Side chains at the interface of a minibinder and a BrnT family toxin

The target is a BrnT family toxin from Alphaproteobacteria, or possibly one domain of it: MEYEFDPAKDARNIAERGLSLALAPYVFEGLVHVVDDDRKDYGERRQVAFGLIRGRLFVCVFTDRGKVRRVISLRKANSREIAAYAPKDHV

The starting design is a minibinder of 91 residues: SKKEEKYKKKAKKTVKKLKKKFNLSEKDAGALFIQLKHVYSVAGENPEFSPEEGVAKYLKDVLDIPMEDEDKKKVKKIIKEVSEEVEEEED

The predicted pose of the binder on its target:
């Protein structure tokens, strides 16, 4: 799988969220769940990946075209998403 | 090429420094290096963005590492070394 992203979207994601889209391969290495992103007609099929980096849950919006995965955004999961998708580690 | 090999060697050295400084796995140090490289690239194009604050946010949110003022200086020095070496190679 080859990863790509728009440099302008990367800059915006870093400015707004402090995270580079270049981190997406790490989200998919710890992948927990994937859903379709049907919130709008984007003119392409977008999906939302939930994955762990160092035990924390992150959310990556992406689209696949053949062997190329285009990364659109990356952020830390909110508390509702953590409750829904993150593994529970506690005694 | 010889420039690519020299850059790859420098990148490996930087990742080893980050691994030791923050007591990270090889994978987490690699992710931090990628994040830092992109953060400082964006800062050069976006004067309202504070790269030091973006680095601190990543360390806290992704790695659970609080960043003290002395750590900020060390991280800035490491990133400056990488950025300067890329520029020096063109000269």
């Amino acid at each position: 799988m080859e990863y790509e992203f728009d440099p302008a979207k990367d800059a915006r994601n870093i400015a707004e969220r402090g995270l580079s889209l270049a981190l997406a391969p790490y989200v998919f290495e710890g992948l927990v769940h994937v859903v379709d992103d049907d919130r709008k007609d984007y003119g392409e099929r977008r999906q939302v990946a939930f994955g762990l980096i160092r035990g924390r849950l992150f959310v990556c919006v992406f689209t696949d075209r053949g062997k190329v995965r285009r990364v659109i955004s990356l952020r830390k999961a909110n508390s509702r998403e953590i409750a829904a998708y993150a593994p529970k580690d506690h005694v | 090429s010889k420039k690519e090999e020299k850059y790859k060697k420098k990148a490996k050295k930087t990742v080893k420094k980050l691994k030791k400084k923050f007591n990270l796995s090889e994978k987490d140090a690699g992710a931090l290096f990628i994040q830092l490289k992109h953060v400082y690239s964006v800062a050069g194009e976006n004067p309202e963005f504070s790269p030091e604050e973006g680095v601190a946010k990543y360390l806290k949110d992704v790695l659970d590492i609080p960043m003290e003022d002395e750590d900020k200086k060390k991280v800035k020095k490491i990133i400056k070394e990488v950025s300067e070496e890329v520029e020096e190679e063109e000269d």

The site on the target includes a nonpolar surface formed by Ile14, Leu19, Ala22, Leu23 and Tyr26, along with a loop whose backbone offers hydrogen bonds at Gly18 and Ser20. The target also presents the acidic Asp10 and the basic Arg54, Arg56 and Lys76. The binder meets this site mainly with its second and third helices.

All structures and effects described here are predicted, and none rests on measurement. Each trial alters the best design so far, called the incumbent, and its changes are carried forward only if they improve on it.

Trial 1. Q35Y, compared with the starting design, is predicted to reduce affinity greatly. The binder's Gln35, in the second helix, hydrogen bonds to the backbone of target Gly18 and Ser20 and rests against Leu23. With tyrosine, the binder cannot be placed reliably. A rigid ring probably cannot fit where the amide meets the loop.

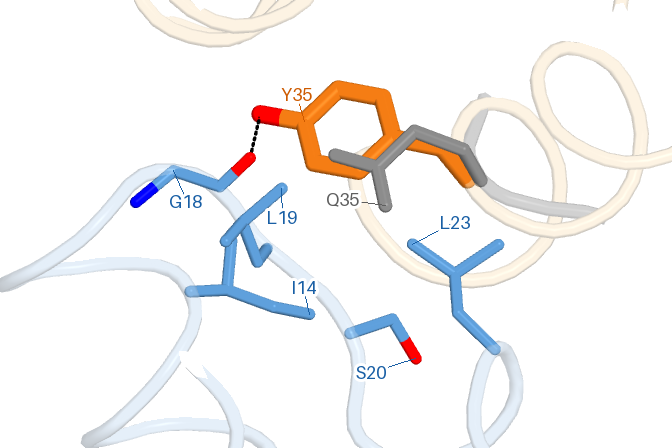
Q35Y, with the old side chain in gray, the new one in orange, and target Ile14, Gly18, Leu19, Ser20 and Leu23 in blue. Only one of the repeated predictions is pictured each time, with dashes for its possible hydrogen bonds; the discussion ignores those that don't recur across predictions.

Trial 2. The binder is altered by I34E, and its modelled grip is much loosened. Ile34, on the binder's second helix, lies against target Ala22 and Tyr26, whereas the glutamate variant yields no dependable complex. The likely cost is burying a charge against a largely nonpolar surface.

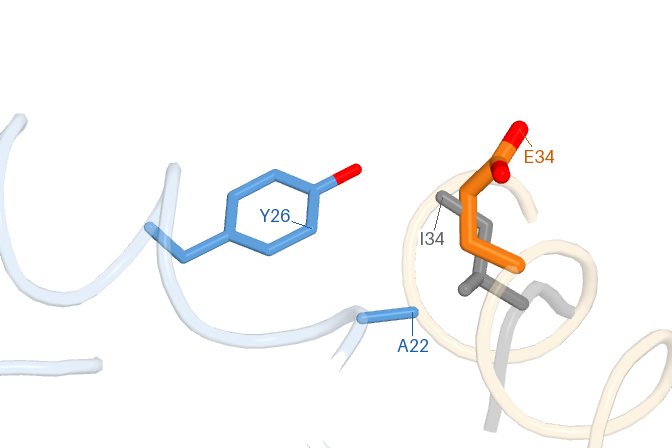
I34E beside target Ala22 and Tyr26.

Trial 3. For V39S, the prediction is weaker binding. Valine and serine at this second-helix position both only graze target Ile14, and binder Asp64 even gains contact with target Arg56. The contacts do not explain the loss, though valine may help support the binder's own fold.

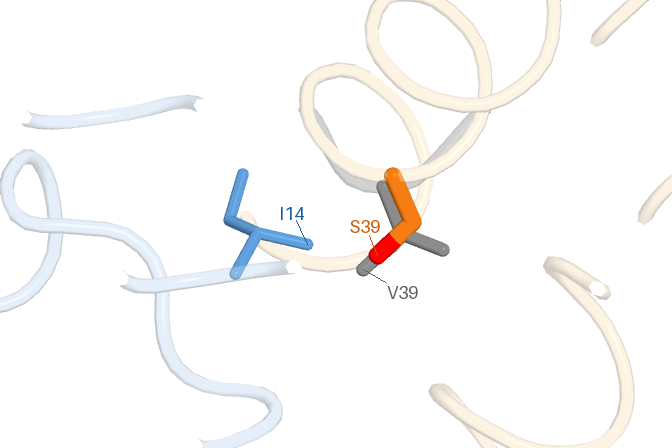
V39S near target Ile14.

Trial 4. K3E + Q35G is predicted to lower affinity far below the incumbent's. Binder Lys3, in the first helix, has no lasting contact with the target, while Gln35 bonds to the target loop. The variant has no trustworthy bound arrangement. Glycine removes the amide and tends to destabilize helices, so it is the likelier cause, but the changes are not tested separately.

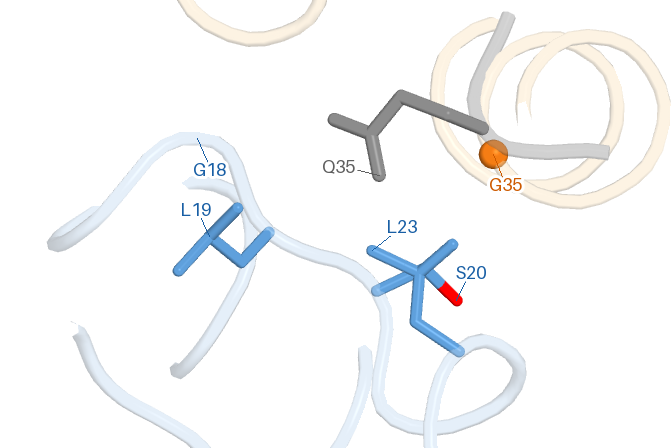
Q35G with target Gly18, Leu19, Ser20 and Leu23.

Trial 5. The change K57S leaves the computed grip about as it was. Lys57, in the binder's third helix, leans on target Arg17, and serine makes no persistent contact. That interaction appears to contribute little. A tie does not replace the incumbent, so lysine stays.

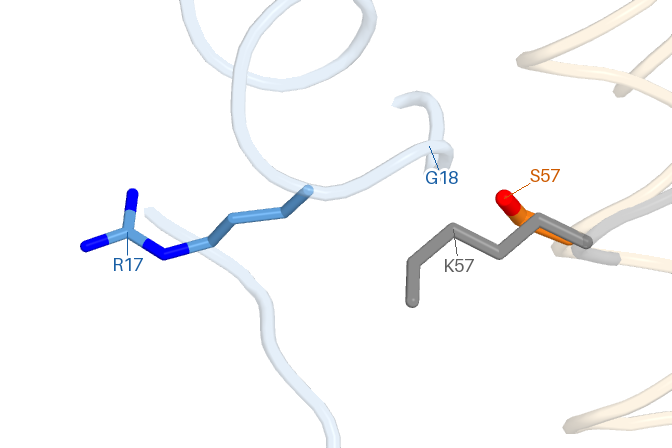
K57S near target Arg17 and Gly18.

Trial 6. With D64S, the prediction is essentially unchanged binding. The binder's loop residue Asp64 forms a salt bridge with target Arg56, which serine only brushes. Ion pairs often yield little net benefit when water competes for both partners, which may be the case here.

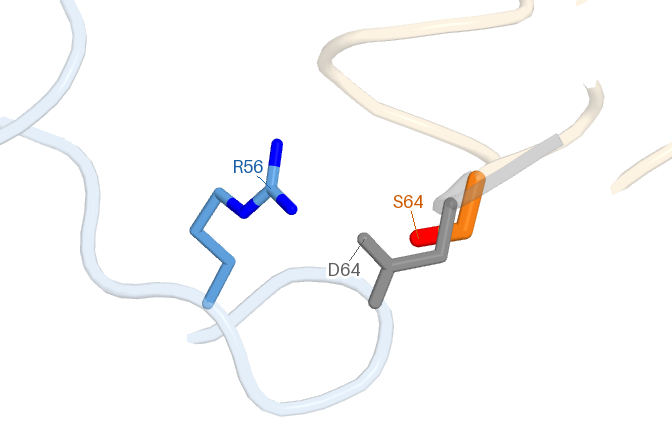
D64S beside target Arg56.

Trial 7. F49Y is predicted to roughly preserve the incumbent's affinity. From a binder loop, either ring covers target Ile14 and Ala15, and the variant adds contact between binder Asp64 and target Arg56. The hydroxyl seems to be accommodated without benefit, and phenylalanine is retained.

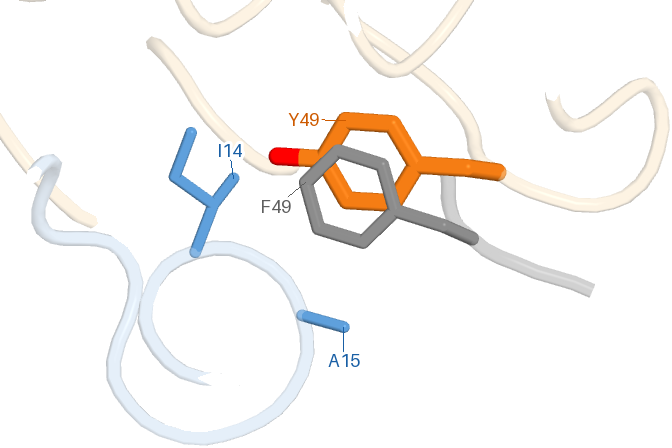
F49Y with target Ile14 and Ala15.

Trial 8. The binder receives H38E + L63F, and its predicted grip loosens. His38, in the binder's second helix, touches target Phe5, Ser20 and Ala22 and hydrogen bonds to Asp10. Glutamate loses that bond and the Phe5 contact, and puts a negative charge near Asp10. At binder position 63, in the third helix, phenylalanine still meets target Arg54 but lacks leucine's backbone hydrogen bond to it. Charge repulsion is a plausible cause, but either change could contribute.

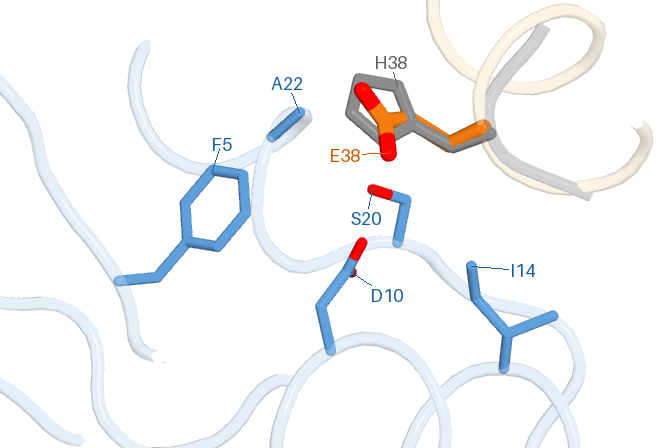
H38E among target Phe5, Asp10, Ile14, Ser20 and Ala22.

Trial 9. For Y58F, the prediction is stronger binding. The binder's Tyr58, in the third helix, sits against target Leu19 and Leu23. Phenylalanine keeps only the Leu23 contact, and binder Lys27 loses contact with target Tyr26, so the contacts do not account for the gain. One possibility is that the hydroxyl is costly to bury beside the leucines. This variant becomes the incumbent.

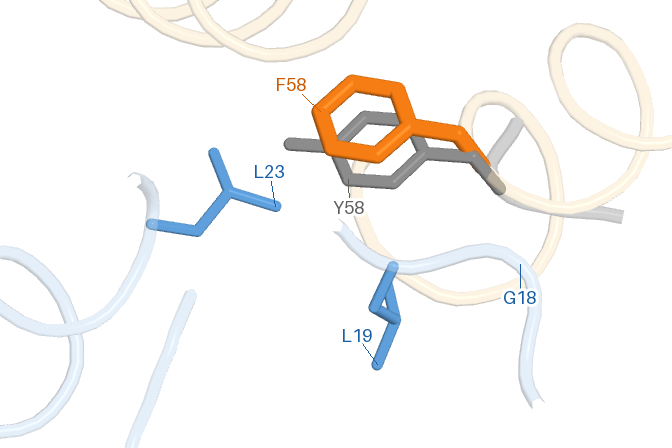
Y58F beside target Gly18, Leu19 and Leu23.

Trial 10. F58Y + L63F, compared with the new incumbent, is predicted to reduce affinity sharply. Tyrosine regains target Leu19, while binder Phe63 again lacks the backbone hydrogen bond to target Arg54. Elsewhere in the binder, Lys27 and Val42 gain contacts, but Ile34 parts from target Leu23 and Lys60 loses a backbone hydrogen bond to target Arg56. Undoing Y58F presumably explains part of the drop, and its size suggests that L63F adds a cost.

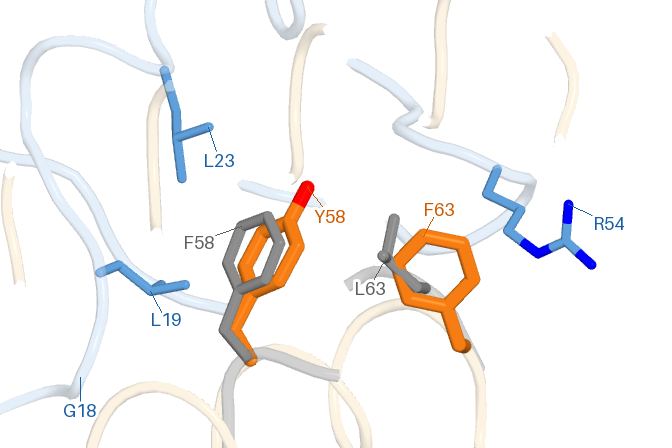
F58Y + L63F with target Gly18, Leu19, Leu23 and Arg54.

Trial 11. Altering the binder by F58I greatly loosens its modelled grip. The ring that lies against target Leu23 is gone, and no convincing bound structure emerges. Hydrophobicity alone appears insufficient, perhaps because the shorter, branched isoleucine cannot fill the space of a flat ring.

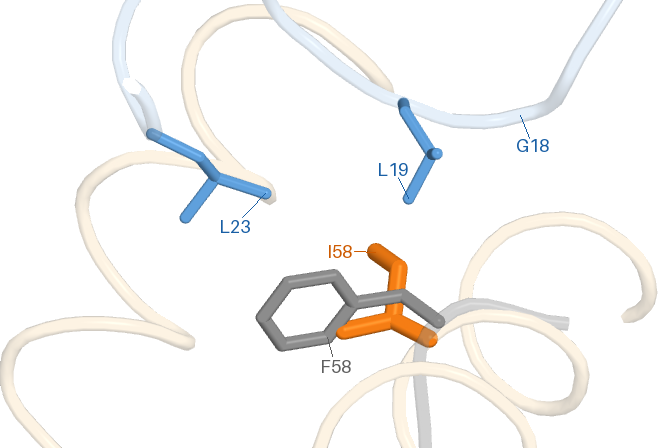
F58I near target Gly18, Leu19 and Leu23.

Trial 12. With F49L, binding is expected to stay about the same. In the incumbent, binder Phe49 touches target Ile14, while leucine touches Ala15 and binder Val39 and Val42 take up contact with Ile14. Other contacts lapse, including the hydrogen bond from binder His38 to target Asp10. Gains and losses may balance, and the change is not kept.

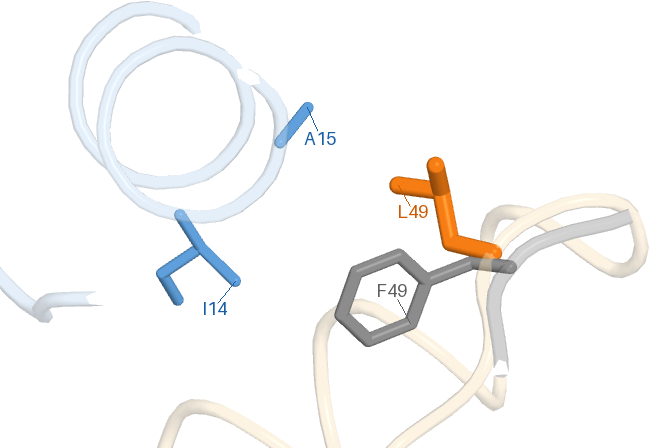
F49L beside target Ile14 and Ala15.

Trial 13. A31L + G54A is predicted to enhance affinity over the incumbent. In the binder's second helix, Ala31 contacts target Tyr26, and leucine reaches Arg54 as well. In the third helix, Gly54 skims target Gly18, and alanine lightly touches Ile14 too. Binder Phe49 regains target Ala15, although binder Lys27 loses its salt bridge to target Glu29 and binder Leu63 no longer rests on Arg54. Leucine may cover more surface and alanine may steady its helix, but neither can be credited alone. Both are carried forward.

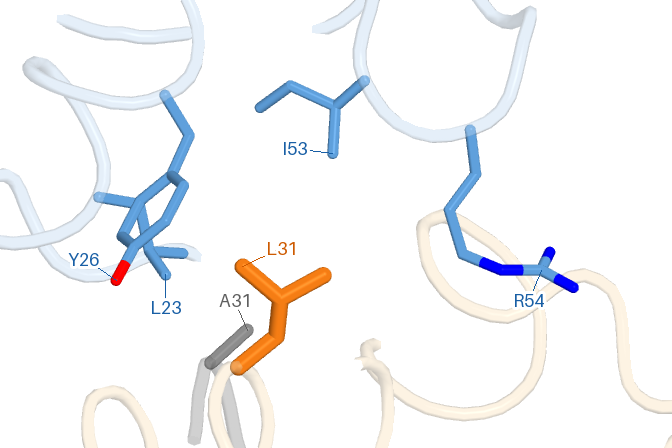
A31L among target Leu23, Tyr26, Ile53 and Arg54.

Trial 14. The binder is altered by Q35N, and its computed grip tightens. Asparagine keeps the hydrogen bonds to the backbone of target Gly18 and Ser20, and lies against Leu23 where the incumbent's glutamine meets Leu19. New hydrogen bonds involving backbone link binder Lys57 to target Glu16 and binder Val62 to target Arg54, and binder Phe58 reaches target Leu19. The shorter amide may let the third helix settle closer. Asn35 joins the incumbent.

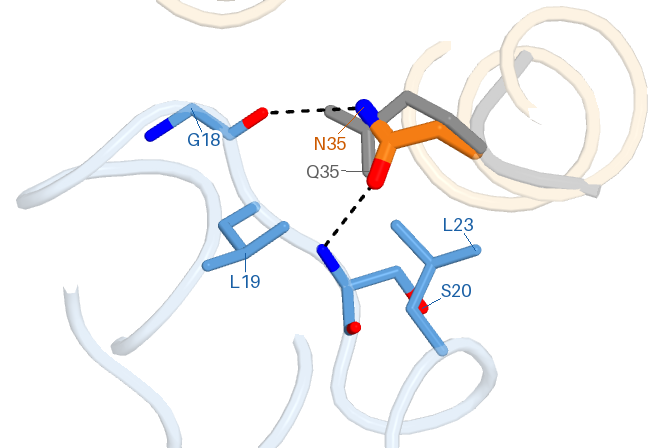
Q35N with target Gly18, Leu19, Ser20 and Leu23.

Trial 15. For V39F, the prediction is much weaker binding. Where valine scarcely reaches target Ile14, phenylalanine presses against Ile14 and Gly18, and the bond from binder Lys57 to the backbone of target Glu16 disappears. The ring may wedge the surfaces out of their preferred fit, so added contact need not be a gain.

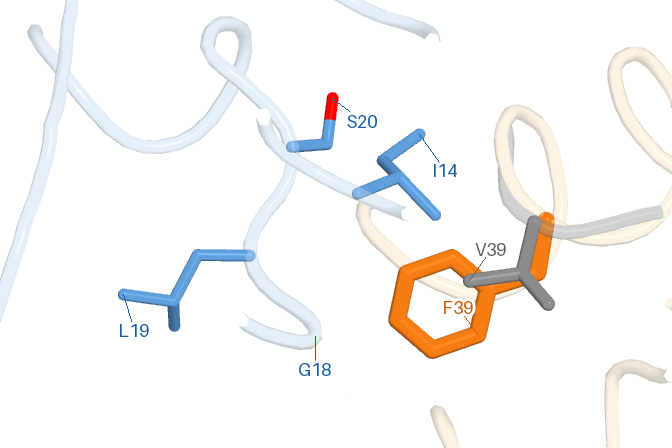
V39F near target Ile14, Gly18, Leu19 and Ser20.

Trial 16. D61E is predicted to leave affinity close to the incumbent's. Asp61, in the binder's third helix, lies against target Lys76, forms a salt bridge with it, and makes a backbone hydrogen bond to target Arg56. Glutamate retains only the salt bridge, which suggests that charge is the main requirement. Aspartate stays.

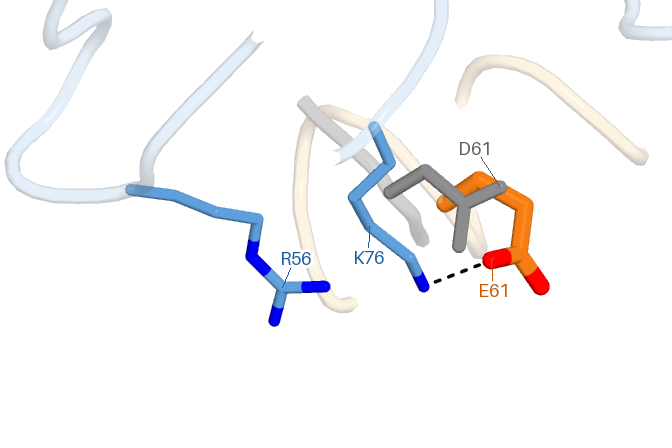
D61E beside target Arg56 and Lys76.

Trial 17. The change D61W loosens the modelled grip. Tryptophan lies along target Lys76 but cannot form the salt bridge, and the backbone bond to Arg56 goes too. Binder Asp64 also loses a salt bridge with target Arg54. Since glutamate gives up the same backbone bond without penalty, the lost charge pairing is the likelier explanation.

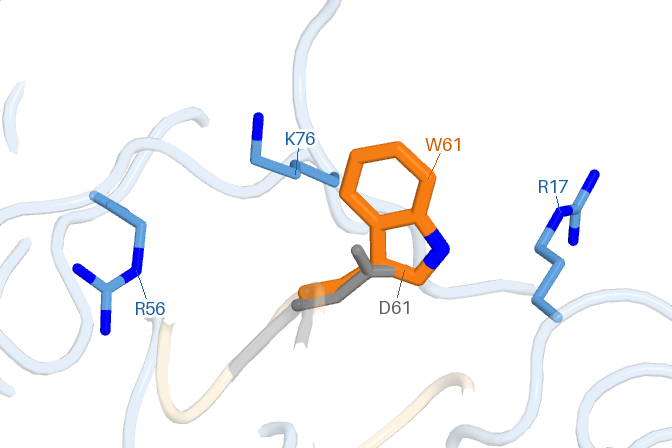
D61W with target Arg17, Arg56 and Lys76.

Trial 18. With F58W, predicted binding is about the same, and the incumbent stands. Either ring covers target Leu19 and Leu23. Binder Leu63 replaces Leu31 against target Arg54, and binder Lys57 loses its contacts with target Glu16 and Gly18. There seems to be room for a larger ring, though no net reward.

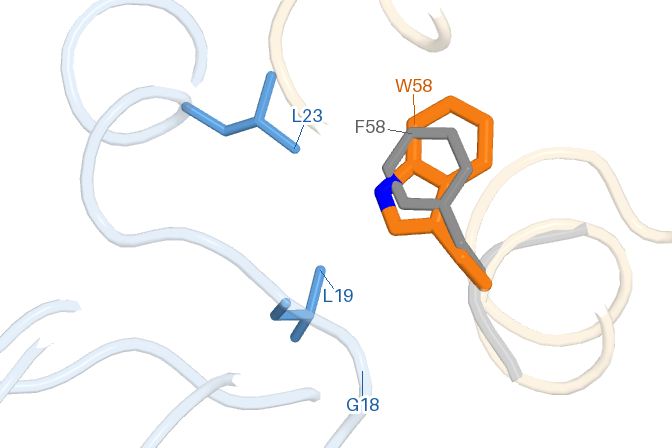
F58W near target Gly18, Leu19 and Leu23.

The best design overall carries A31L + Q35N + G54A + Y58F. It is predicted to bind far better than the starting design, and its interface is modelled with confidence.

Its sequence is: SKKEEKYKKKAKKTVKKLKKKFNLSEKDAGLLFINLKHVYSVAGENPEFSPEEAVAKFLKDVLDIPMEDEDKKKVKKIIKEVSEEVEEEED

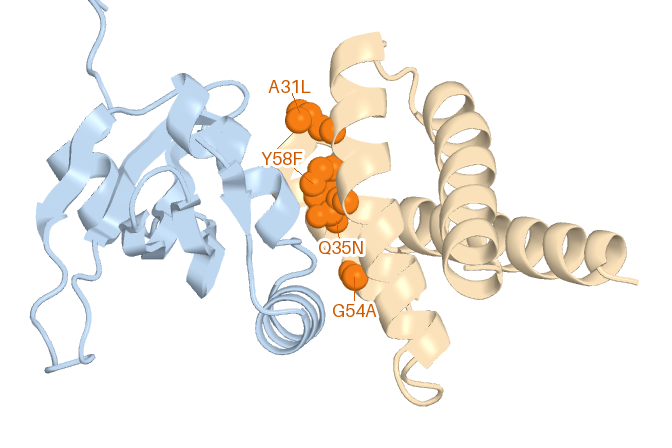
The whole final complex, with the target in pale blue, the binder in pale orange, and side chains that differ from the start as orange spheres.

On the binder's second helix, the predictions favor an amide at position 35, preferably asparagine, to bond with the backbone of target Gly18 and Ser20. They favor nonpolar Ile34 against target Ala22, Leu23 and Tyr26, and the modest size of valine at position 39. Binder Leu31, against target Tyr26 and Arg54, is favored together with Ala54. Keeping binder His38 opposite target Asp10 also looks prudent, although that evidence comes from a paired change.

On the third helix, the predictions favor phenylalanine or tryptophan at binder position 58, over target Leu19 and Leu23, and an acidic side chain at 61, facing target Lys76. Binder positions 49, 57 and 64 tolerate the substitutions tried. The changes they disfavor are glutamate at 34, loss of the amide at 35, serine or phenylalanine at 39, isoleucine or, less severely, tyrosine at 58, tryptophan at 61 and, less certainly, glutamate at 38 and phenylalanine at 63.